Student: How does this minibinder sit on its target, the phage-like element PBSX protein XtrA from Bacillus subtilis?

Target: MIHPKKLLHIDSVTLKSQLEDGKIRVIIVDGIKQEAWITEAPEHGKTLVETRKGDLARVEFEIGYKLN

Starting binder: GETARVEISPDNLGSLIPIGGNVVIALLGENARVGGRPPLSPEAYKKSLEALLKMVEEKLKQKNLAPIIRKFLEELKKALEERIKELEEEAAQ

Backbone model:
Amino acid sequence: MIHPKKLLHIDSVTLKSQLEDGKIRVIIVDGIKQEAWITEAPEHGKTLVETRKGDLARVEFEIGYKLN
Amino acid sequence: GETARVEISPDNLGSLIPIGGNVVIALLGENARVGGRPPLSPEAYKKSLEALLKMVEEKLKQKNLAPIIRKFLEELKKALEERIKELEEEAAQ
């Protein structure tokens, strides 16, 4: 199960490694709470980021596979 | 209440998406497959990074960015510039 993880360090070296590792990653930067979160997105399907009253509330995944 | 939702899909990968006081981005990794399709060619991937870099630079022009958002965009800009430079050097060999 994919779970969002808090991103403890924001630096260019780490972000560059994210560009190189063959995955899709969703990063959410919360300007109100001054924190960032990272999660791996599925190859197939959708990632939904939801806020409530400006706060990050949840991340959902809808995963689908084509049968053709 | 005030609920906002952002859907990340193949159509908006590599986009900076403001939502409330937040920024969301889907980073497309080099050689990642989307929807089971072959990865982007090196040239196409470089162009996707260049497009993202332009969005980052435009967002950085805003006066009232929260400090963590400004820091994130500055570090992402550095990472994009470095990777684009590397891809250009690889193409020249």

Tutor: Its first strand pairs with the target strand around T47 to T51, and its third with target R25 to V29. Its second helix lies across target I10, L15, K16 and L19. The structures and binding outcomes we discuss are all computer predictions, not measurements.

Student: What does N22H+G35N do?

Tutor: The modelled interface improves, making this mutant the current lead. On the third strand, N22 touches target D30 and hydrogen-bonds to the G31 backbone. Histidine keeps both contacts, adds hydrogen bonds to target D30 and the G54 backbone, and rests against I32 and L56. Loop residue 35 keeps its backbone bond to target E43. The histidine ring is the likelier cause, though the mutations arrive together.

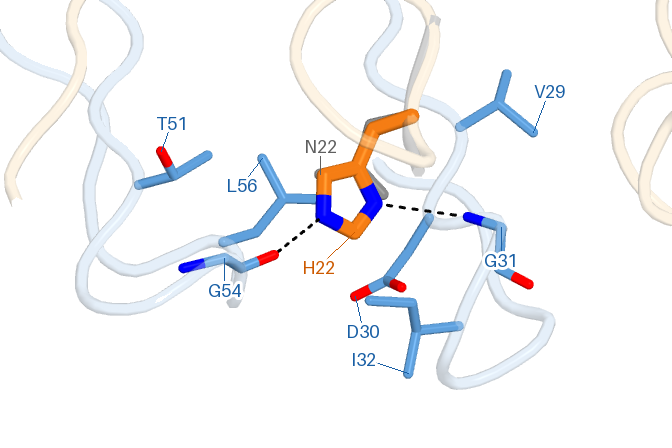
N22H near target D30, I32 and L56, with the old side chain gray, the new one orange and target residues blue. Each close-up shows one of several predicted models, with close polar atoms joined by dashes; the discussion ignores those that don't recur across predictions.

Student: And V24H+A32G?

Tutor: The calculation disfavors it. On the third strand, V24 nestles against target I28 and V49, whereas histidine offers only a backbone bond to V29. Glycine gives up loop residue A32's contacts with target G22 and K23. Either loss of packing could be responsible.

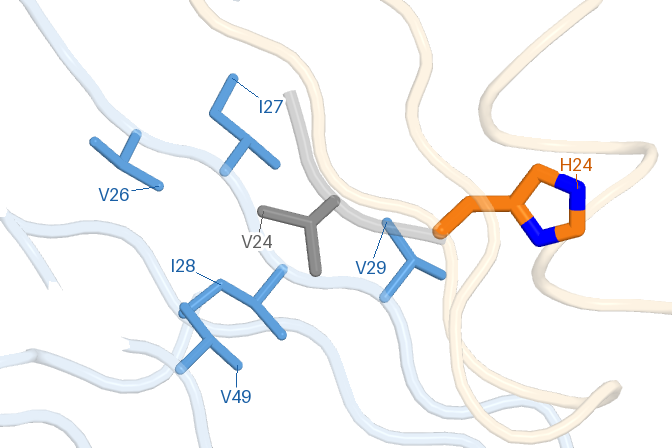
V24H among target I28, V29 and V49.

Student: What about E2N+S9K+V23L?

Tutor: It makes little difference, so the current lead stays. Binder positions 2 and 23 keep their backbone bonds to target K53 and V29, which need no particular side chain. N2 adds some contact with that lysine, while loop position 9 only grazes target K46 as either residue.

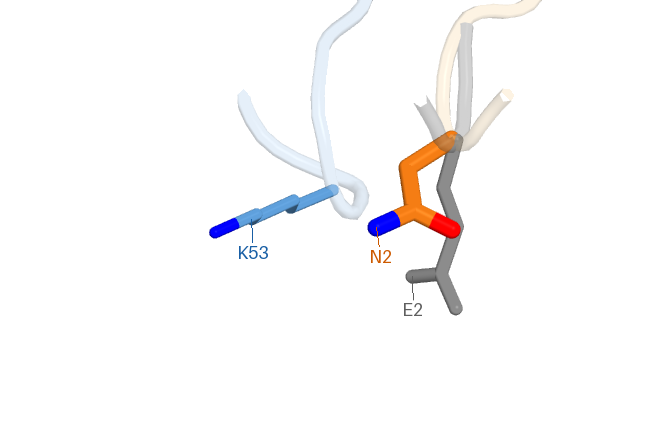
E2N beside target K53.

Student: How does E2S+H22N fare?

Tutor: The modelled interface deteriorates. Serine preserves the backbone bond to target K53, but asparagine loses the hydrogen bond to target D30 and the packing against I32 and L56. That suggests the ring matters.

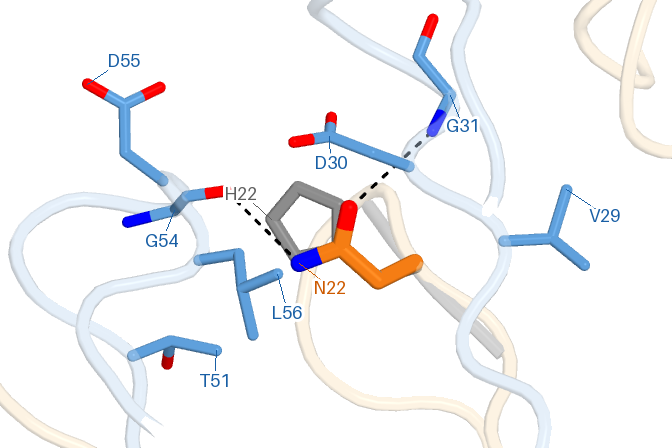
H22N with target D30, G31, G54 and L56.

Student: And R5Y+V23Y+N35R?

Tutor: The calculation is about indifferent, and none is kept. On the first strand, tyrosine trades R5's salt bridge with target E50 for contact with L48. The strand's pairing shifts, with binder E2 bonding to target T51 instead of K53. Positions 23 and 35 keep their backbone bonds, and R35 also reaches target H44. Gains may offset losses.

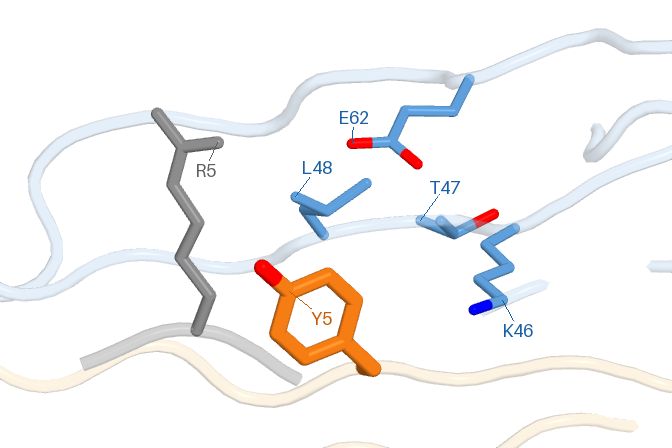
R5Y near target K46, T47 and L48, with the old binder laid onto the new pose.

Student: What happens with H22N+L27I?

Tutor: This pair is disfavored. Asparagine still meets target G31 and I32 but lets go of D30, G54 and L56. Further along the third strand, isoleucine loses leucine's backbone bond to target R25 and its contact with target I27. The first strand also slips, so the blame cannot be assigned to one change.

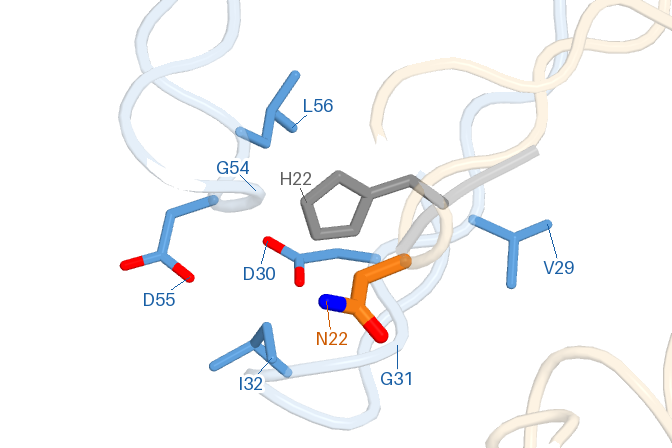
H22N among target D30, G31, I32 and L56.

Student: And H22N+L28P?

Tutor: Again the modelled interface deteriorates. Asparagine retains only contact with target D30. Binder L28 hardly reaches the target, but proline may distort the strand's end, since neighboring G29 loses its backbone bond to target K23. Each of these returns to N22 does worse, although always with another mutation.

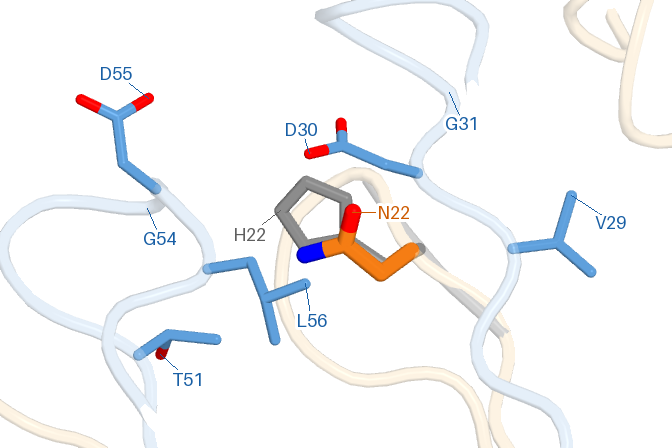
H22N near target D30, G54 and L56.

Student: What does L27I+E30R give?

Tutor: It is slightly disfavored. This time isoleucine keeps the contacts with target R25 and I27 and adds L19. In the loop, arginine moves a backbone bond from target G22 to D21 and leans on E20. Binder R83 loses its salt bridge to that glutamate, perhaps through competition between the arginines.

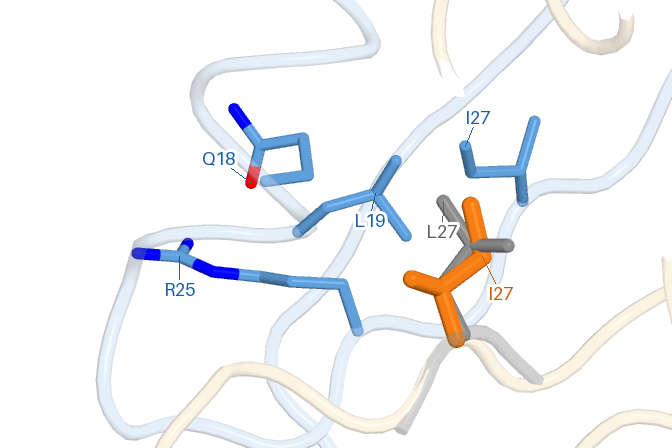
L27I beside target L19, R25 and I27.

Student: How about E30W+K71W+R83Y?

Tutor: The modelled interface holds level, leaving the current lead in place. W30 keeps the loop's backbone bonds. On the second helix, W71 turns a glancing contact with target I10 into packing and a hydrogen bond, while Y83 gains target L19 but sacrifices the E20 salt bridge. The aromatic bulk brings no net benefit.

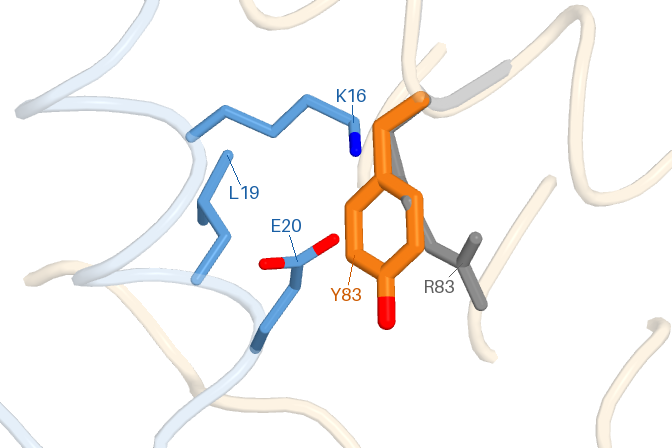
R83Y with target K16, L19 and E20.

Student: And I25V+L80F?

Tutor: The calculation favors this mutant, which becomes the current lead. Strand position 25 keeps its backbone bond to target I27, and helix position 80 still touches target L19. New contacts appear around them: binder V23, L49 and L76 meet target V29, L19 and L15, respectively. Shrinking one side chain while enlarging another may help the hydrophobic face settle.

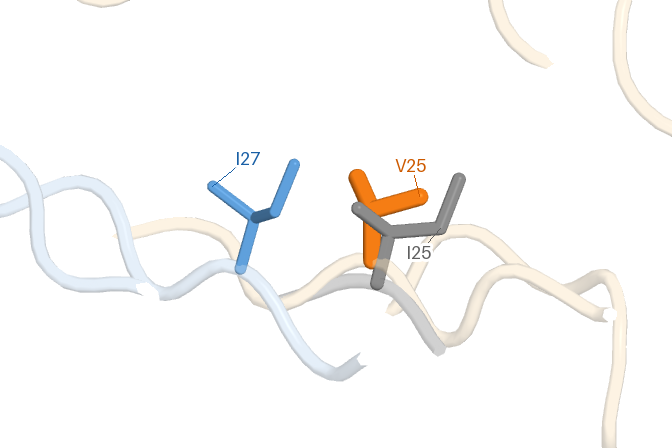
I25V beside target I27.

Student: What comes of E2N+V25I+F72V?

Tutor: The modelled interface improves, and all three pass into the current lead. N2 keeps the backbone bond to target K53, and the restored isoleucine adds packing against target I27. On the second helix, F72 touches target I10, L15, I27 and V29, whereas valine reaches only I10 and V29. Binder K71 and L76 now meet target I10 and I27, so a smaller residue may let the helix fit more closely, but no mutation is isolated here.

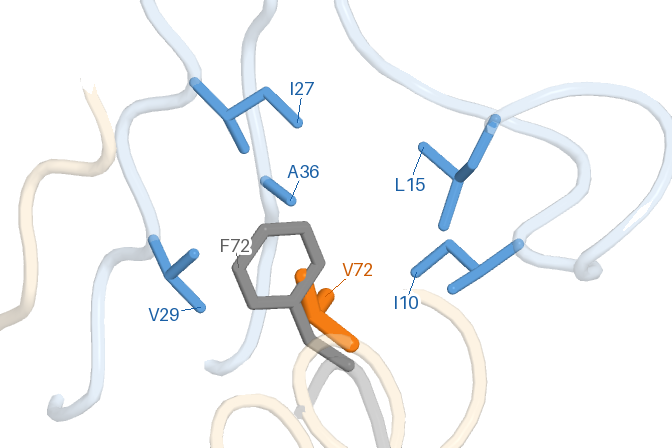
F72V among target I10, L15, I27 and V29.

Student: And Y45V+P67Y?

Tutor: The prediction hardly moves, and neither is adopted. On the first helix, Y45 only brushes target L19, and valine makes no lasting contact. On the second, position 67 skims target Q34 either way. Both seem peripheral.

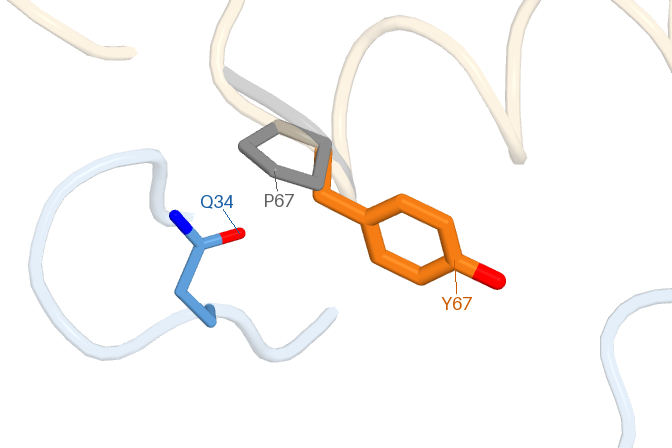
P67Y near target Q34.

Student: What about I8V+H22V+L27I?

Tutor: It comes out about even, so the current lead stands. V8 keeps its backbone bond to target T47, and binder I27 keeps its bond to target R25 while shifting its packing to L19. V22 loses histidine's hydrogen bonds but lies against target D30, T51, D55 and L56. Histidine is therefore replaceable in this combination, possibly because nonpolar packing compensates.

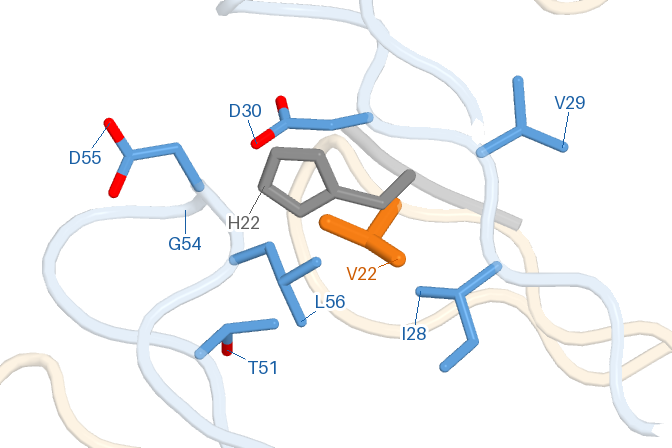
H22V among target D30, T51, D55 and L56.

Student: And A4R+V6E?

Tutor: The calculation has no real preference, and the pair is left behind. Both first-strand positions keep their backbone bonds, to target T51 and V49 respectively. Pairing apparently matters more here than these side chains do.

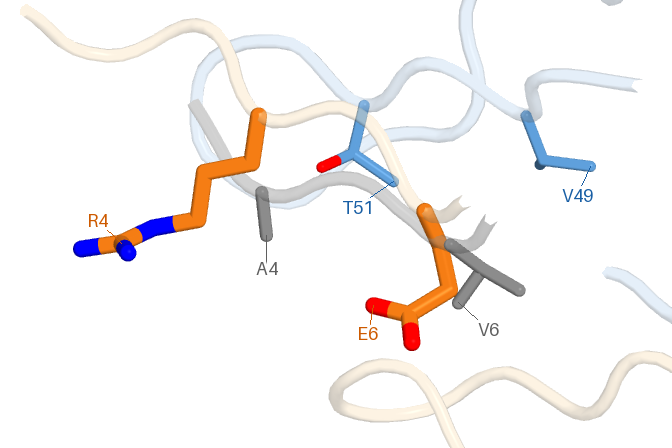
A4R+V6E opposite target V49 and T51.

Student: Which design is best overall, and what does this target want?

Tutor: The lead carrying E2N+N22H+G35N+F72V+L80F, whose interface is confidently modelled and predicted to be far better than the starting one.

Its sequence: GNTARVEISPDNLGSLIPIGGHVVIALLGENARVNGRPPLSPEAYKKSLEALLKMVEEKLKQKNLAPIIRKVLEELKKAFEERIKELEEEAAQ

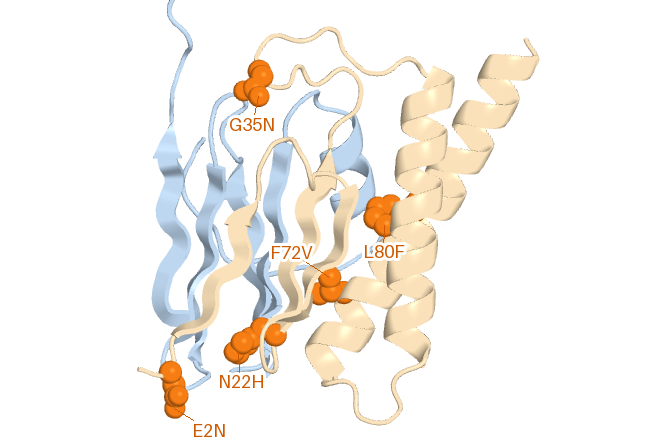
The final complex, with the target pale blue, the binder pale orange and side chains that differ from the start as orange spheres.

Tutor: The predictions favor backbone pairing along two target strands, through binder positions 4, 6 and 8 and positions 23, 25 and 27. Several of these tolerate quite different side chains. At binder 22, they favor histidine, which both packs and hydrogen-bonds around target D30, though valine holds level in one combination.

They also favor a fitted hydrophobic face over sheer bulk: binder V24 against target V49, and binder I25, I68, V72, L76 and F80 over target I10, L15, L19, I27 and V29. Binder R5, E7 and E86 add salt bridges to target E50, K46 and K16. The changes to avoid are a return to N22, the pair V24H+A32G, proline at 28 and, more mildly, L27I+E30R, bearing in mind that each is seen only in combination.